# Shaping a minibinder for a sulfatase-modifying factor enzyme-like protein

The target is a sulfatase-modifying factor enzyme-like domain-containing protein from a Nitrospinaceae bacterium, possibly just one domain of it: MPTHWVDGKYPEGRGLHPVTQVTWWEAWSYCMWAGKQLPTEAQWEKSARGPNGLPYPWGKEFVKGKANLGIDGDRKTAPITAYPEDVSPYKIYGLSGNVMEWTQDWYLPYPGNSRSDPRFGRELKVLRGNGFQKAGHYFLPAYRYAFTRTEANPNDFFENVGFRCASEIISGKGDL

The starting design is a 73-residue minibinder: MSRKKRMNKEALRNALRSFAEAVNGGGDEESPRKELEKAFEELLSMDPSSPDYAEKVREWARKYFPKEYKEYF

The site centers on a target helix rich in aromatic residues, including Trp24, Trp25, Trp28, Tyr30 and Trp33, with loops on either side. All structures and binding effects here come from computation, not experiment. Every swap is made in the binder.

## 1. Phe19Leu/Phe40Tyr

Problem: Loop residue Phe19 rests on target Trp33, and Phe40, in helix 2, on target Ser29, Tyr30 and Trp33. Is this mutant predicted to bind more strongly or more weakly than the start?

Solution: Much more strongly, and both swaps are kept. The binder shifts, and Leu19 meets target Val19, Tyr30 and Phe163, with a backbone hydrogen bond to Tyr30. Tyr40 keeps the old partners. Leucine may suit that hydrophobic patch, but neither swap can be credited alone.

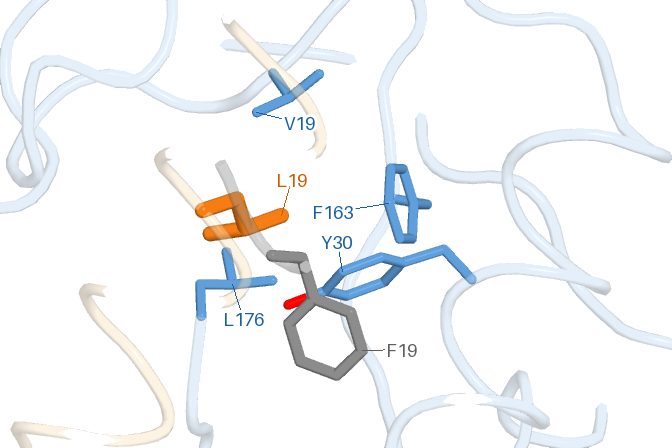
Phe19Leu near target Val19, Tyr30 and Phe163, with the old binder overlaid on the new pose (old side chain gray, new orange, target blue). The close-ups each come from a single predicted structure, whose polar contacts are dashed; only those that persist from model to model count as bonds in the text.

## 2. Ala15Leu

Problem: Ala15, in helix 1, touches target Val19. With leucine here, how would the binder fare against the best design so far?

Solution: Likely far worse. The model finds no reliable pose. Leucine may crowd Val19 in this particular arrangement.

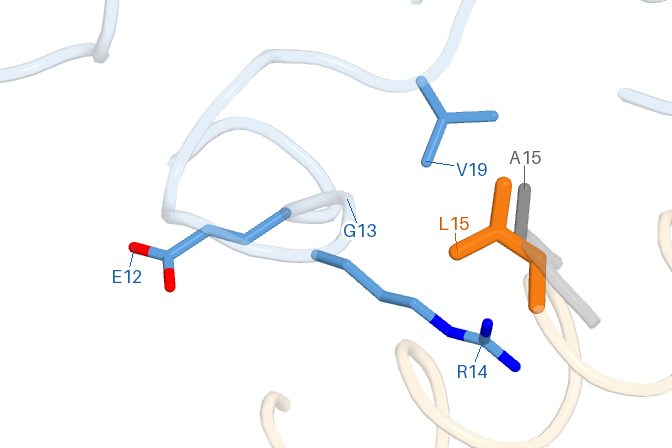
Ala15Leu near target Gly13, Arg14 and Val19.

## 3. Ala54Val/Ala61Glu

Problem: In helix 3, Ala54 grazes target Asn155, while Ala61 has no lasting contact. Is this mutant a predicted improvement?

Solution: No, a large step backward, with no dependable pose. Valine favors helices less than alanine does, and glutamate brings charge near an aromatic surface. Either could be responsible.

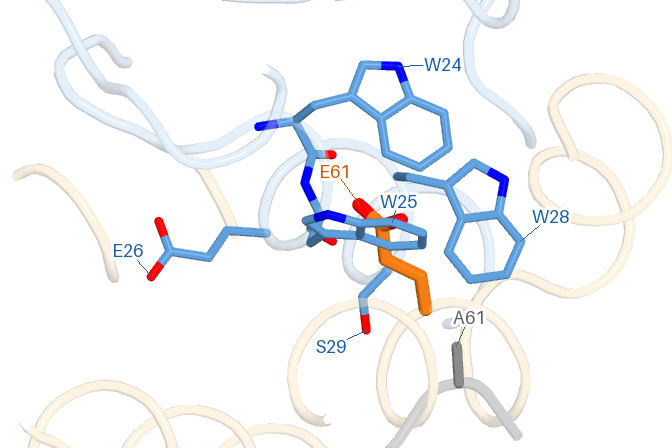
Ala61Glu overlaid on the earlier pose, near target Trp24, Trp25 and Trp28.

## 4. Val57Arg

Problem: Val57, in helix 3, sits against target Trp25. Is arginine predicted to strengthen or weaken binding?

Solution: To weaken it greatly, leaving the binder's placement uncertain. A long, charged side chain probably fits poorly where a compact hydrophobic one covers the ring.

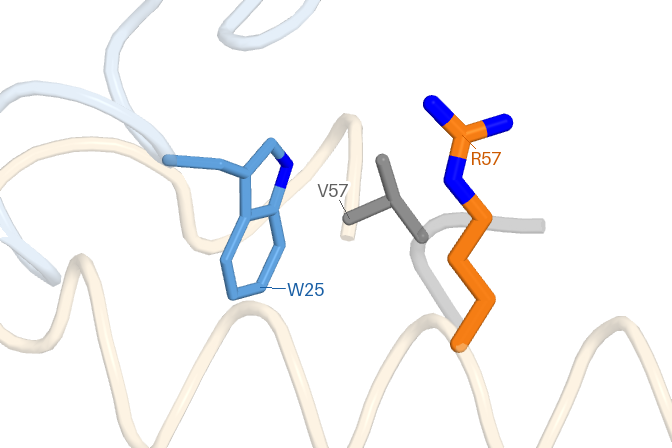
Val57Arg overlaid on the earlier pose, beside target Trp25.

## 5. Glu68Trp

Problem: Glu68, in helix 4, lies against target Trp28. Would tryptophan change predicted binding?

Solution: Yes, it is stronger, and the swap is kept. Trp68 reaches target Trp24, Trp25 and Trp28, and binder Phe65 gains target Met32, though some packing is lost elsewhere. A broad ring likely suits this tryptophan cluster better than a carboxylate does.

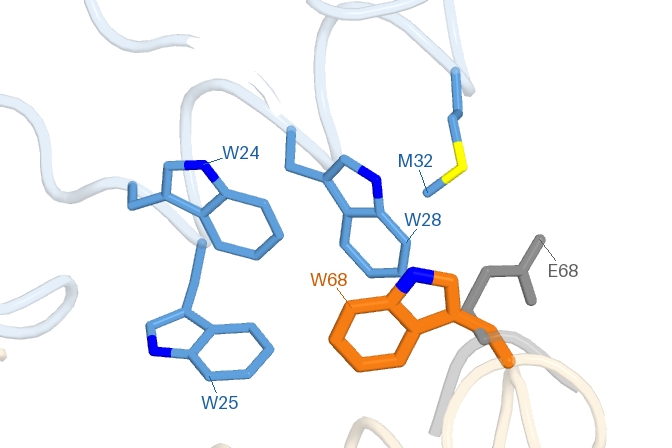
Glu68Trp with target Trp24, Trp25, Trp28 and Met32.

## 6. Glu30Gln/Glu37Lys

Problem: Loop residue Glu30 brushes target Ala34, Gly35 and Lys36, and Glu37, in helix 2, brushes target Trp33. Is this mutant a stronger or weaker binder than the best design so far?

Solution: Much weaker, by prediction. Gln30 holds no contact, Lys37 lies on Trp33, and binder Phe65 loses target Met32. Removing negative charge near target Lys36 may hurt, though the swaps are not separated.

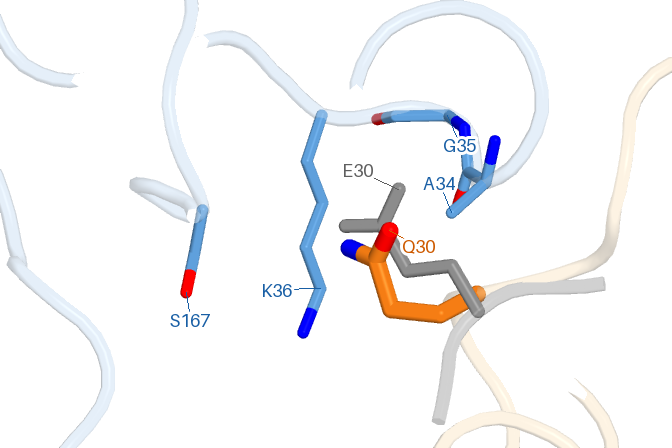
Glu30Gln near target Ala34, Gly35 and Lys36.

## 7. Leu16Ile

Problem: Loop residue Leu16 touches target Val19. How would the binder fare with isoleucine?

Solution: Likely far worse. Ile16 meets target Tyr30 as the pose moves, and binder Pro32 and Arg33 lose their packing on target Trp33 and Gly35. Isoleucine branches closer to the backbone, which may disturb the fit despite its equal size.

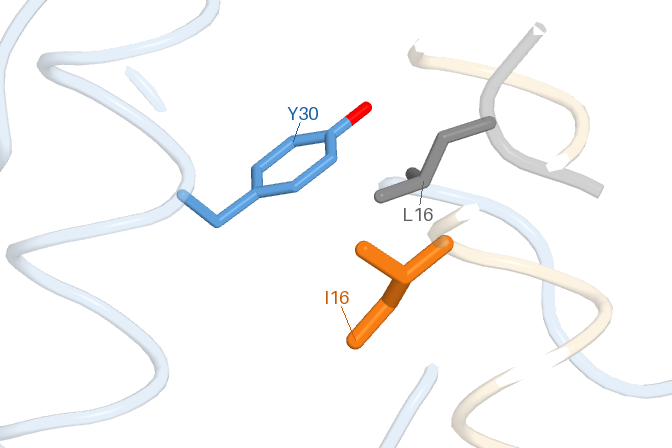
Leu16Ile beside target Tyr30, with the old binder overlaid on the new pose.

## 8. Arg13Asn/Leu44Val

Problem: Arg13, in helix 1, has no regular target partner, while Leu44, in helix 2, leans on target Glu26. Is this mutant predicted to be an improvement?

Solution: No, a large setback. Asn13 makes no contact either, and the shorter Val44 hardly reaches Glu26. Lost packing could explain this, as could two residues less suited to helices.

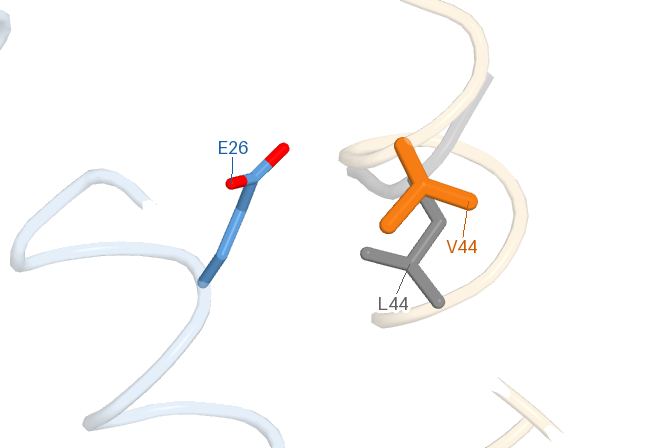
Leu44Val beside target Glu26.

## 9. Arg13Thr/Ala15Ile

Problem: Neither helix 1 residue now holds a target contact. Are these swaps predicted to strengthen or weaken binding?

Solution: To weaken it greatly. Thr13 stays clear of the target, and Ile15 skims target Gly13 and Val19. Binder Pro32 and Arg33 again lose their hold around target Trp33, despite gains elsewhere. Two beta-branched residues may strain the helix.

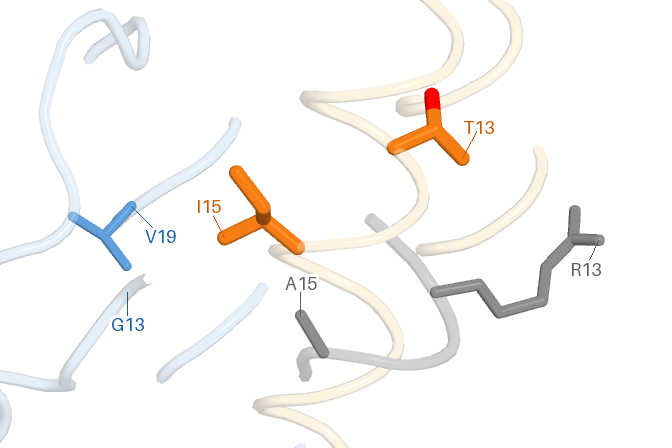
Arg13Thr/Ala15Ile with target Gly13 and Val19, the old binder overlaid on the new pose.

## 10. Asn24Tyr/Tyr72Gln

Problem: Loop residue Asn24 has no stable contact. Tyr72, in helix 4, rests on target Trp106 and makes a backbone hydrogen bond to target Arg122. Would this mutant bind any differently?

Solution: Yes, more strongly in the model, and both swaps are kept. The pose shifts, and Tyr24 settles on target Ile169. Gln72 hydrogen-bonds to Trp106 and retains the Arg122 bond. The new hydrophobic contact, the new polar one, or both may help.

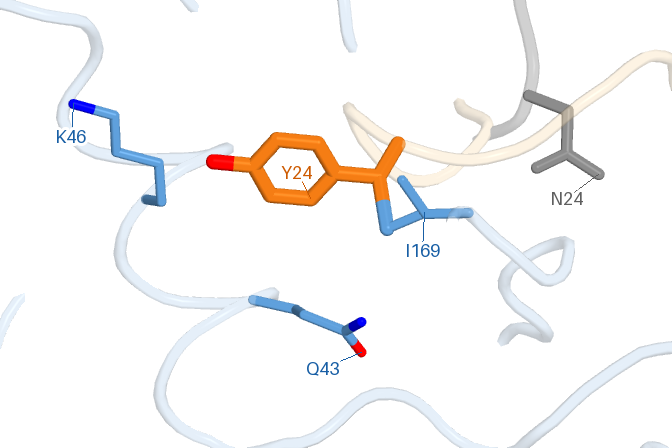
Asn24Tyr near target Gln43, Lys46 and Ile169, with the old binder overlaid on the new pose.

## 11. Phe73Leu

Problem: The binder's terminal Phe73 contacts target Trp25 and Trp106. Does leucine make a stronger or weaker binder?

Solution: Weaker, as modelled. The binder moves, and Leu73 merely grazes target Arg122. Reaching both tryptophans seems to need the larger, flat ring.

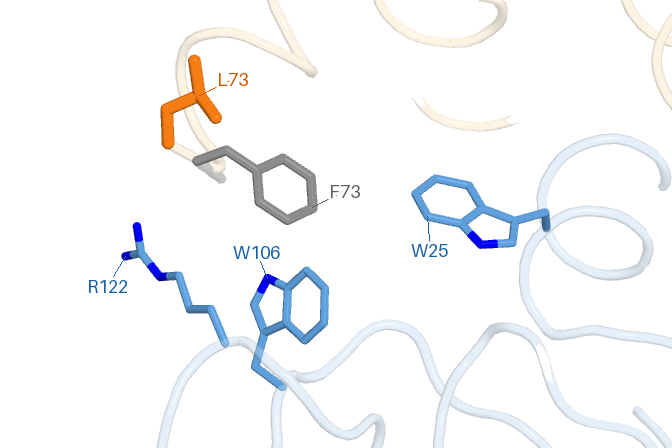
Phe73Leu with target Trp25, Trp106 and Arg122.

## 12. Leu16Ile/Lys70Glu

Problem: Leu16 now lies on target Tyr30, while Lys70, in helix 4, has no steady partner. How would this mutant fare against the best design so far?

Solution: Likely far worse, with no trustworthy pose. Given mutant 7, isoleucine is the likelier cause.

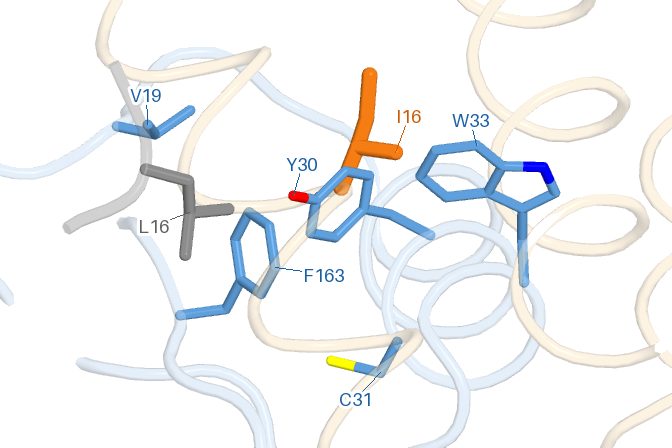
Leu16Ile overlaid on the earlier pose, near target Val19, Tyr30 and Phe163.

## 13. Ala15Leu/Lys70Glu

Problem: Neither Ala15 nor Lys70 keeps a contact with the target. Is this mutant a predicted improvement?

Solution: No, roughly equal, so neither swap is kept. Neither new residue engages the target. The pose shifts, and binder Arg6 loses its hydrogen bond to target Gln21 and salt bridge with target Glu26. The contrast with mutant 2 suggests that the cost of Leu15 depends on the surrounding design.

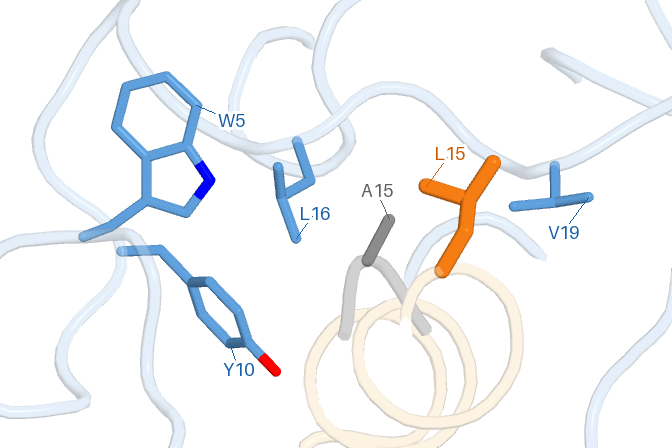
Ala15Leu near target Trp5, Tyr10 and Val19.

## 14. Leu19Tyr/Phe73Leu

Problem: Leu19 no longer has a consistent contact, and Phe73 touches target Trp25 and Trp106. Are these swaps predicted to strengthen or weaken binding?

Solution: To weaken it greatly. In a shifted pose, Tyr19 meets target Ala34, Leu73 holds nothing, and binder Gln72 loses its bond to target Arg122. The drop exceeds that of Phe73Leu alone, so tyrosine probably adds to the cost.

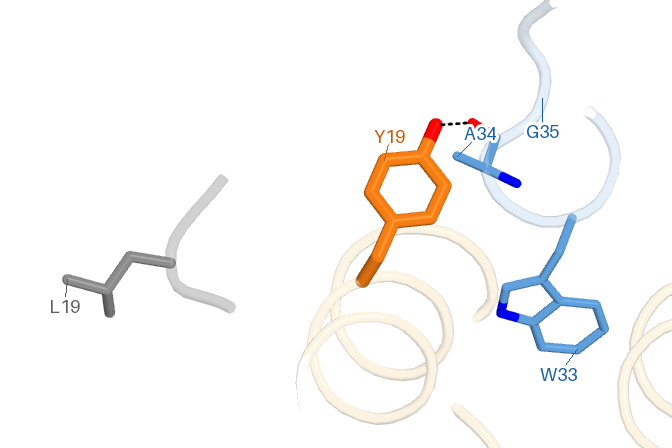
Leu19Tyr near target Trp33, Ala34 and Gly35, with the old binder overlaid on the new pose.

## 15. Ala15Leu/Phe73Leu

Problem: Ala15 stands clear of the target, while Phe73 rests on target Trp25 and Trp106. Would this mutant bind any differently?

Solution: Yes, far more weakly by prediction, with no convincing pose. Leu15 may be harder to tolerate once the Phe73 anchor is gone.

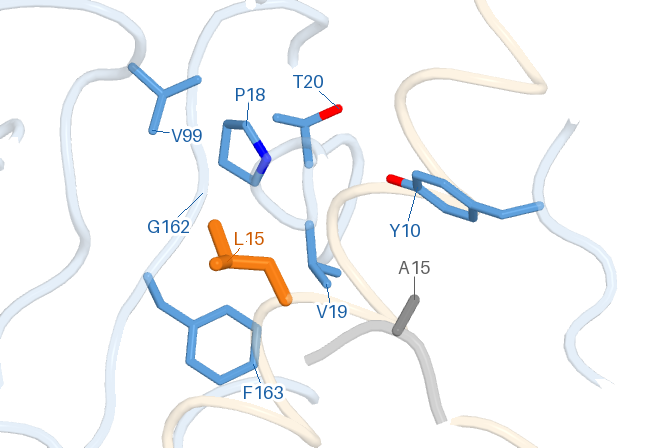
Ala15Leu overlaid on the earlier pose, near target Pro18, Val19 and Phe163.

## 16. Leu16Ile

Problem: Leu16 touches target Tyr30, and the design now includes Tyr24 and Gln72. Is the isoleucine mutant a stronger or weaker binder?

Solution: Much weaker in the prediction, with no settled pose. As in mutants 7 and 12, leucine's shape appears to matter beyond its hydrophobicity.

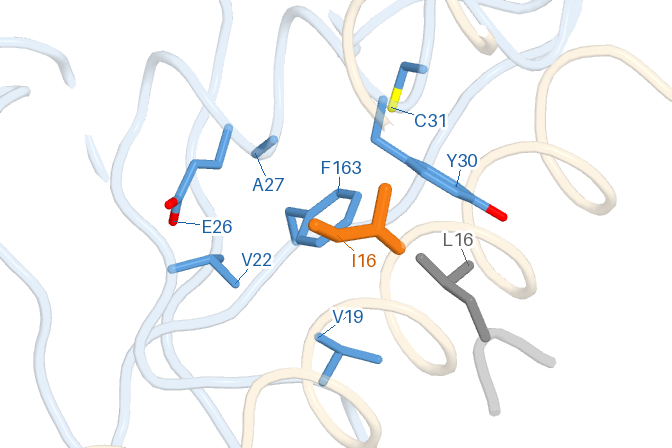
Leu16Ile overlaid on the earlier pose, near target Val19, Val22 and Tyr30.

## What this target wants

The best design overall is mutant 10, carrying Phe19Leu/Asn24Tyr/Phe40Tyr/Glu68Trp/Tyr72Gln: MSRKKRMNKEALRNALRSLAEAVYGGGDEESPRKELEKAYEELLSMDPSSPDYAEKVREWARKYFPKWYKEQF

Its interface is confidently modelled, and its predicted binding is far better than that of the start.

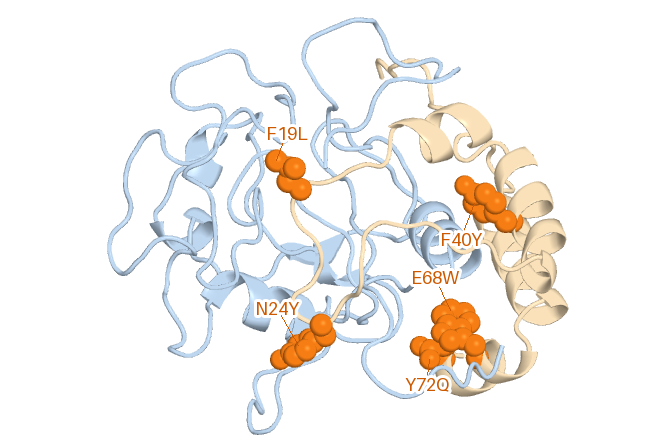
The final complex, with the target pale blue, the binder pale orange and the changed side chains as orange spheres.

The predictions favor hydrophobic cover along the target's aromatic helix. On the binder, that means a broad Trp68 against target Trp24, Trp25 and Trp28, a compact Val57 on Trp25, and an aromatic Phe73 reaching Trp25 and Trp106. Binder Leu16 and Tyr40 cover target Tyr30, with Tyr40 also meeting Trp33. Binder Leu12, Trp60 and Phe65 add packing, though no swap tests them.

At the edges, the favored design sets Tyr24 on target Ile169 and uses Arg6 and Gln72 for polar bonds to target Glu26 and Trp106. The swaps Phe19Leu/Phe40Tyr and Asn24Tyr/Tyr72Gln are supported only as pairs.

In the binder, the predictions argue against isoleucine at 16, arginine at 57 and leucine at 73. Larger residues at 15 never bring a gain. Paired swaps also suggest, less firmly, avoiding tyrosine at 19, shortening of Leu44, replacement of Ala54 and Ala61, and loss of the negative charges at 30 and 37.